The target is a bacterial SnoaL-like domain-containing protein.

Target sequence: MRSARELMLAYTATIGDPDATAALFTDDGVVELPYLESIGAPSRATGPAEIRSFVSGLLEIVPDYGFDQVEILIDTPDQVFGEYSVERLTVTGKPFSQRYAGRLVAQNGKIKLLRESLDVVRAARAILPNGVADIPREWQGKSARGHRSTHPSEAHQQ

Starting minibinder sequence: MRRRDDDDDDLSGDGPDSREAARYLREVARRFQKRMRDARKRSKDSDNDEEDERELRFLLSWFRFIKRILRLARRRDDDDDRDRRRRRRRR

All structures and binding effects here are model predictions, so experiments might show something different.

Would you expect Arg54→Leu, in the binder's second helix, to help it engage the target?

Result: No, predicted engagement seems unaffected. Arg54 forms a salt bridge with target Glu50, whereas leucine only grazes that residue. The bridge appears dispensable, and the starting sequence remains the working design.

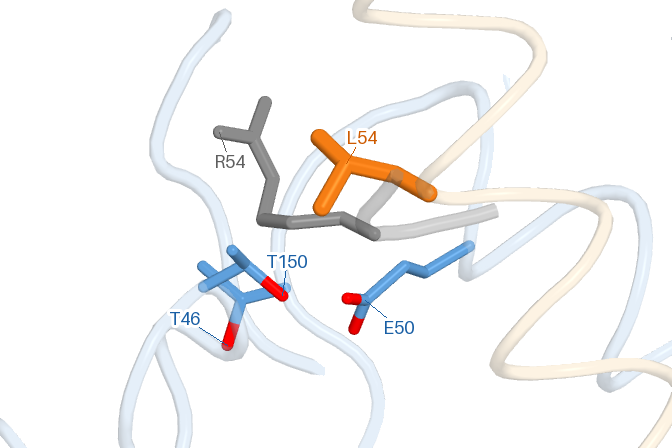
Arg54→Leu is shown with the old side chain in gray, the new one in orange, and target Thr46, Glu50 and Thr150 in blue. The close-ups each come from a single predicted structure, whose polar contacts are dashed; the text counts only contacts that most of the models share.

Should you worry that Arg54→Lys, at the same position, might wreck binding?

Result: No, it is predicted to leave binding alone. Lysine keeps the positive charge and rests against target Glu50 without the salt bridge, again suggesting that this pairing contributes little. Arg54 stays.

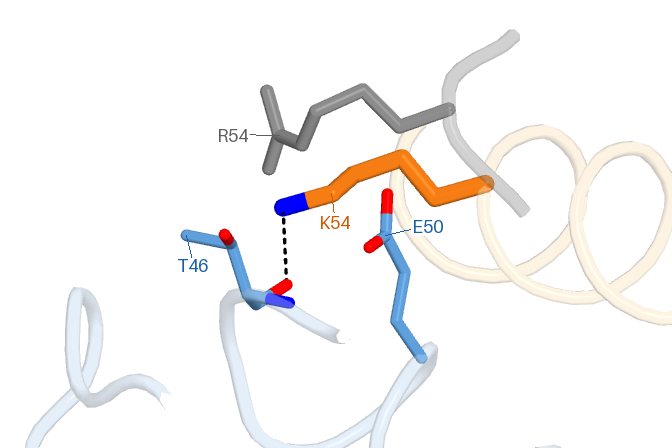
Arg54→Lys is shown beside target Thr46 and Glu50.

What happens to binding with Arg31→Trp, in the binder's first helix?

Result: It is expected to stay put. Tryptophan trades the salt bridge to target Glu60 for a hydrogen bond and also touches target Ser56. Binder Glu55 gains a hydrogen bond to target Ser53, but binder Phe32 and Arg35 lose interactions with Glu60. Gains and losses may cancel, and the change is dropped.

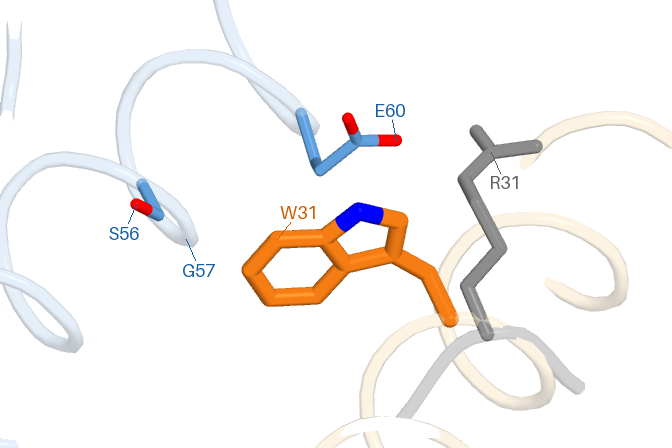
Arg31→Trp is shown with target Ser56, Gly57 and Glu60.

Would you expect Phe65→Val, in the second helix, to help the binder engage?

Result: No, it is predicted to hinder engagement severely. Phe65 spreads its ring across target loop residues Ile39, Gly40, Ala41, Pro42, Ile127 and Leu128. The valine variant cannot be placed reliably on the target, so its contacts are unknown. A short, branched side chain probably cannot span these loops, and Phe65 is retained.

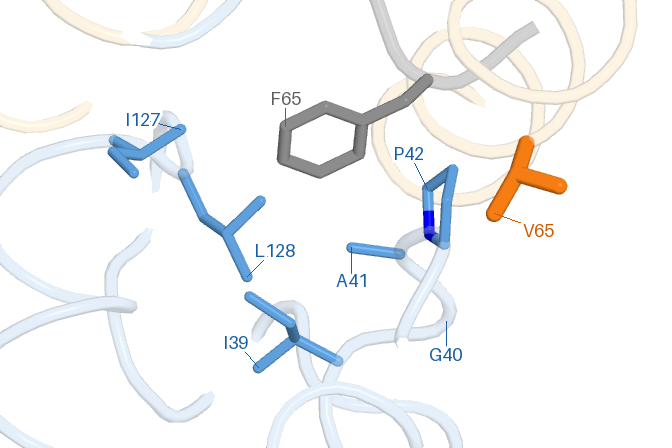
Phe65→Val is shown with target Ile39 through Pro42, Ile127 and Leu128.

Is there reason to fear that Lys67→Trp, also in the second helix, might spoil binding?

Result: No, modelled binding is about the same. Neither side chain makes lasting contact with the target, so the large ring presumably has nothing to grip. The working design keeps Lys67.

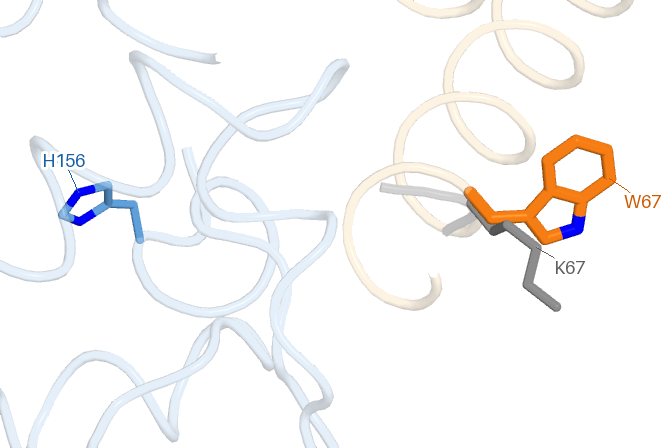
Lys67→Trp is shown with target His156.

What happens to binding in the Glu51→His variant, altered earlier in that helix?

Result: Predicted binding holds steady. Both side chains lean on target Ala49, a contact that apparently does not need a negative charge. The change is not kept.

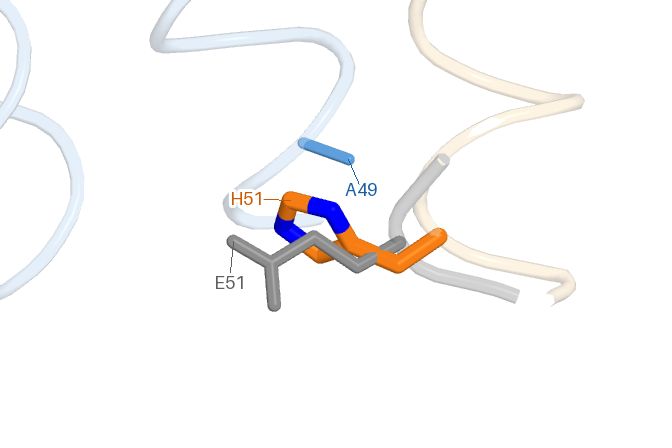
Glu51→His is shown near target Ala49, with the old binder overlaid on the new pose.

Would you expect Leu72→Arg, toward the far end of the second helix, to aid engagement?

Result: No, engagement is predicted to suffer. Leu72 lies against target Pro129 and Asp134, while arginine keeps only Asp134 and forms no salt bridge with it. Binder Leu25 also loses target Thr92, and binder Arg68 loses its hydrogen bond to the Asp134 backbone. A nonpolar side chain probably suits the proline ring better, so Leu72 stays.

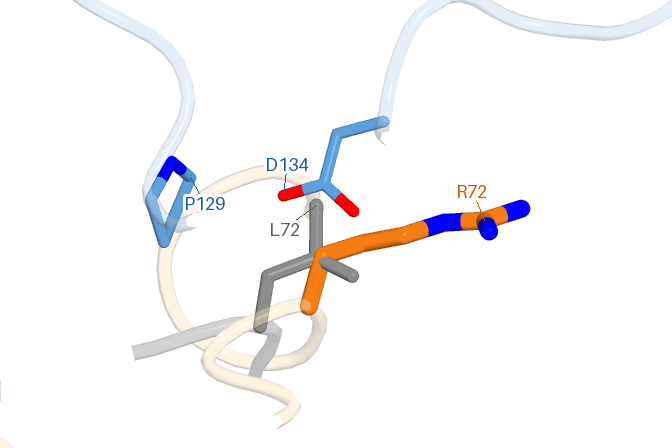
Leu72→Arg is shown beside target Pro129 and Asp134.

Should you worry that Ala21→Asp, in the first helix, might wreck binding?

Result: No, it is predicted to enhance it. Aspartate touches target Thr92 just as alanine does, and binder Arg76 gains contact with target Asn130. The negative charge may complement nearby target Lys94, but no salt bridge appears, so the contacts do not settle the cause. Asp21 joins the working design.

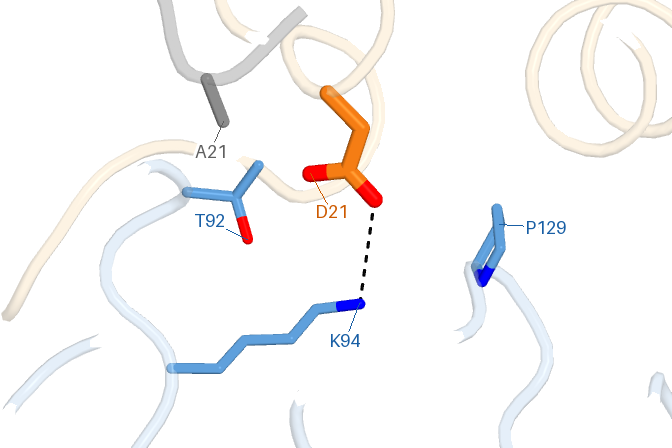
Ala21→Asp is shown with target Thr92, Lys94 and Pro129.

What happens to binding when Arg31→Pro is made in the first helix of this working design?

Result: It is expected to go down. Proline loses the salt bridge to target Glu60 and hardly reaches that residue. Binder Asp21 and Leu25 let go of target Thr92, and binder Arg68 loses its hydrogen bond to the backbone of target Ile39. Since tryptophan is tolerated here, proline's tendency to disrupt helices is a likelier cause than the missing charge. Arg31 stays.

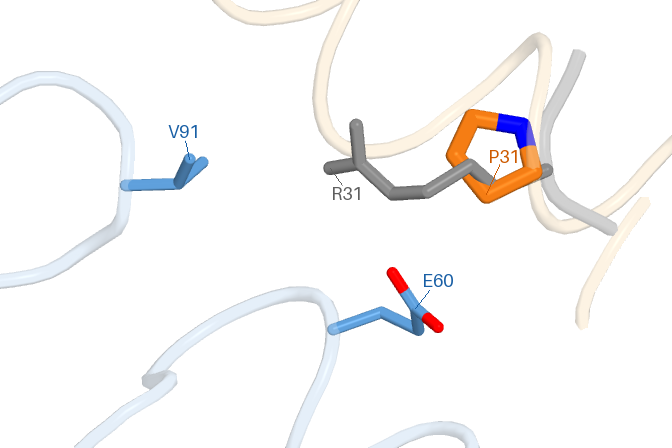
Arg31→Pro is shown with target Glu60 and Val91.

Would you expect Glu55→Asp, in the second helix, to help the binder engage?

Result: No, computed engagement is much the same. The shorter acid exchanges a salt bridge with target Arg52 for a hydrogen bond to target Ser53, while binder Arg76 slips off target Asn130. Either polar partner seems to serve, and Glu55 remains.

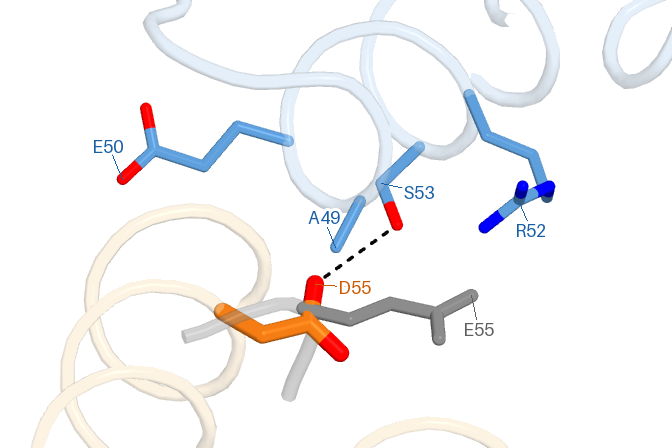
Glu55→Asp is shown with target Ala49, Glu50, Arg52 and Ser53.

Is there reason to fear that Arg76→Gly, late in the second helix, might spoil binding?

Result: No, it is predicted to make little difference. Arg76 hydrogen-bonds to the backbone of target Pro129 and touches target Asn130, while glycine holds on to neither. These contacts look optional, which also makes Asn130 a doubtful explanation for the gain with Asp21. The change is set aside.

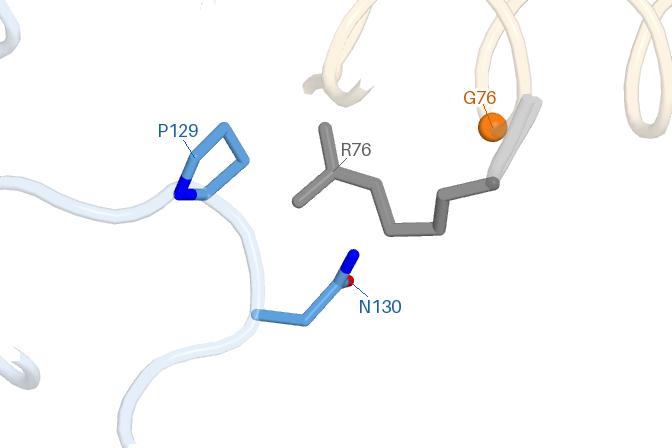
Arg76→Gly is shown beside target Pro129 and Asn130.

What happens to binding with Phe65→Tyr, in the second helix?

Result: Modelled binding stays level. Tyrosine still covers target Gly40, Ala41, Pro42 and Ile127, but gives up nonpolar contact with target Ile39, Ile61 and Leu128. It hydrogen-bonds to the Ile39 backbone as binder Arg68 stops doing so, and binder Arg54 gains contact with target Glu50. Alongside the valine result, this step suggests that a large ring is what matters. Phe65 stays.

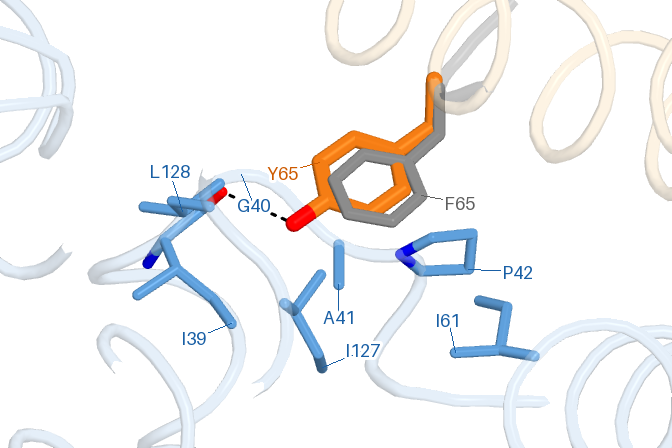
Phe65→Tyr is shown with target Ile39 through Pro42, Ile61, Ile127 and Leu128.

Would you expect Phe32→Tyr, in the first helix, to aid engagement?

Result: No, it is predicted to hinder it. Tyrosine keeps the ring's contacts with target Gly57 and Glu60 and adds a hydrogen bond to the Gly57 backbone, while binder Phe65 loses target Leu128. Perhaps the new bond does not repay the cost of taking a hydroxyl out of water, though the contacts leave this open. Phe32 is retained.

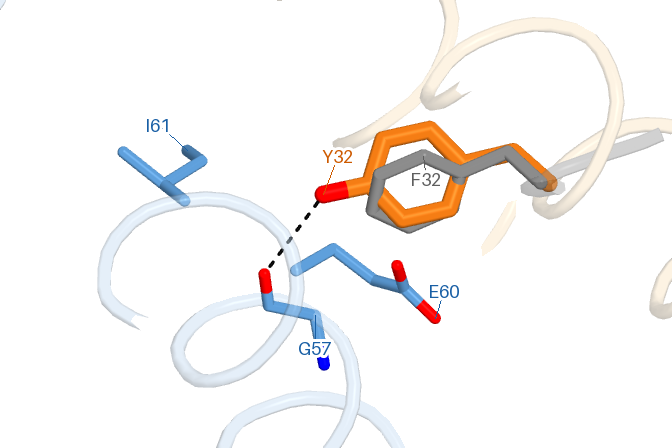
Phe32→Tyr is shown with target Gly57, Glu60 and Ile61.

Should you worry that Phe58→Met, in the second helix, might wreck binding?

Result: No, binding is predicted to improve. Methionine meets the same target residues as phenylalanine: Pro42, Ala45, Glu50, Ser53 and Phe54. Binder Ser61 gains contact with target Pro42, and binder Arg54 with target Glu50, although binder Trp62 and Phe65 lose target Ile61 and Leu128, respectively. The flexible side chain may let the helix settle more comfortably than a rigid ring does. The working design now carries Met58 along with Asp21.

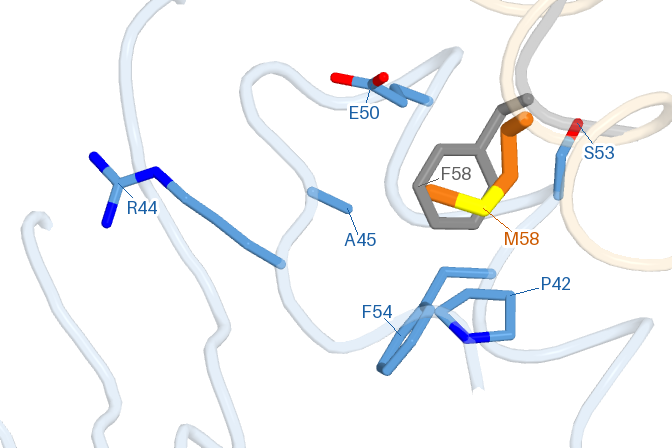
Phe58→Met is shown with target Pro42, Arg44, Ala45, Glu50, Ser53 and Phe54.

What happens to binding with Val28→Ile, in the first helix?

Result: It is expected to stay put. Isoleucine keeps valine's contact with target Val91 and extends to target Glu60, while binder Tyr24 also reaches Val91. Extra contact need not bring stronger predicted binding, and Val28 stays.

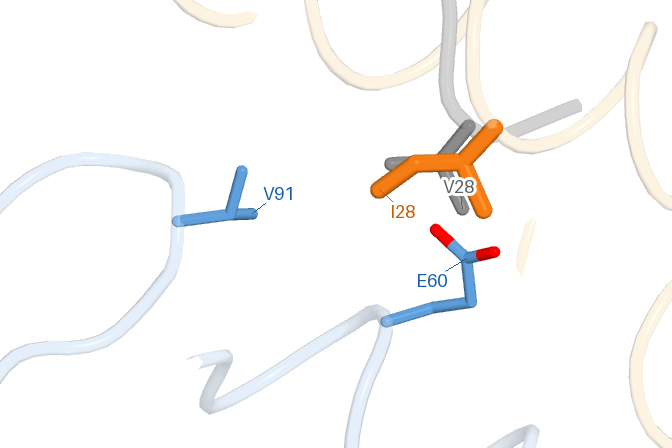
Val28→Ile is shown beside target Glu60 and Val91.

Would you expect Arg37→Lys, further along the first helix, to help the binder engage?

Result: No, predicted engagement seems unaffected. Neither residue touches the target consistently, and both are positively charged, so the interface probably sees little difference. This step leaves the working design as it is.

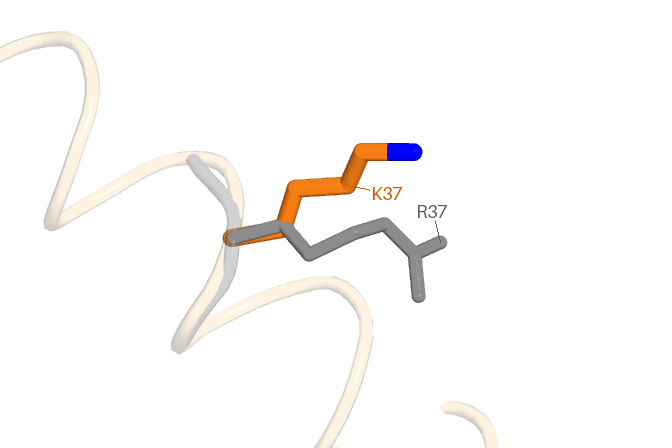
Arg37→Lys is shown with no target residue near enough to draw.

Is there reason to fear that Leu25→Arg, in the first helix, might spoil binding?

Result: Yes, binding is predicted to worsen. Arginine keeps leucine's contact with target Thr92 and adds a hydrogen bond to the backbone of target Ile127. Binder Trp62 and Phe65 both gain target Ile61, and Phe65 regains target Leu128. However, the new positive charge sits close to target Lys94, and repulsion may outweigh those gains. Leu25 stays.

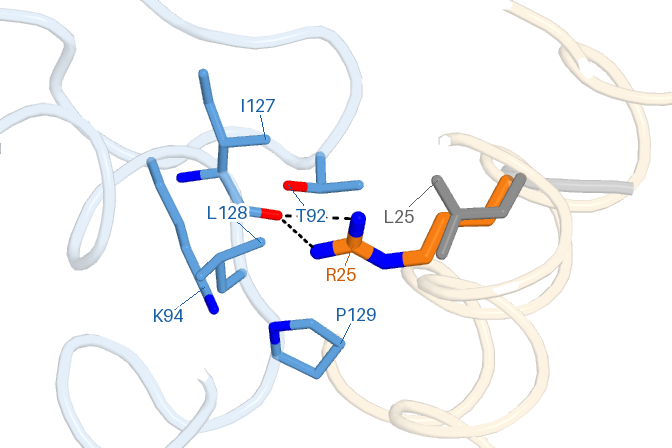
Leu25→Arg is shown with target Thr92, Lys94, Ile127, Leu128 and Pro129.

The best design overall carries Ala21→Asp and Phe58→Met. It is predicted to bind far better than the starting design, and its interface is modelled with confidence.

Final sequence: MRRRDDDDDDLSGDGPDSREDARYLREVARRFQKRMRDARKRSKDSDNDEEDERELRMLLSWFRFIKRILRLARRRDDDDDRDRRRRRRRR

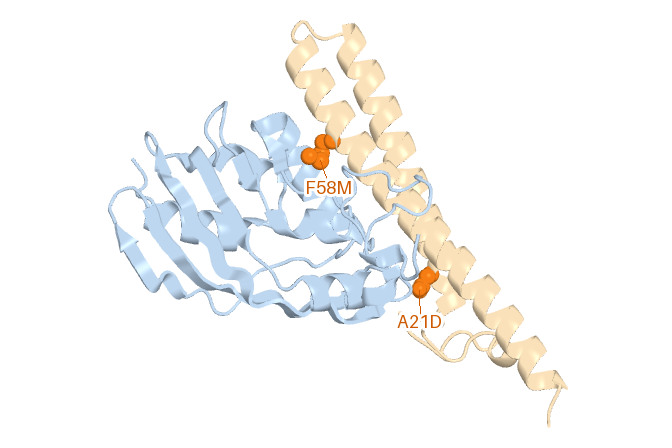
The final complex is shown with the target in pale blue, the binder in pale orange, and binder Asp21 and Met58 as orange spheres.

What, then, does this target want from a binder? The predictions favor a second helix that lays nonpolar side chains across the surface around target Pro42 and Phe54. Binder position 65 appears to need an aromatic ring, either phenylalanine or tyrosine, while position 58 does better with methionine than phenylalanine. Binder Trp62 makes broad contact between them, although no step tests it. Further along, leucine is favored over arginine at binder position 72, against target Pro129.

On the binder's first helix, the predictions favor phenylalanine over tyrosine at position 32, facing target Gly57. Near target Thr92 and Lys94, they favor aspartate at binder position 21 and uncharged leucine at 25. Binder positions 28, 37, 51, 54, 55, 67 and 76 tolerate the changes tried without benefiting, and the salt bridges from 31, 54 and 55 each seem replaceable. The choices to avoid are proline at 31, arginine at 25 or 72, an added hydroxyl at 32 and, above all, a small side chain such as valine at 65.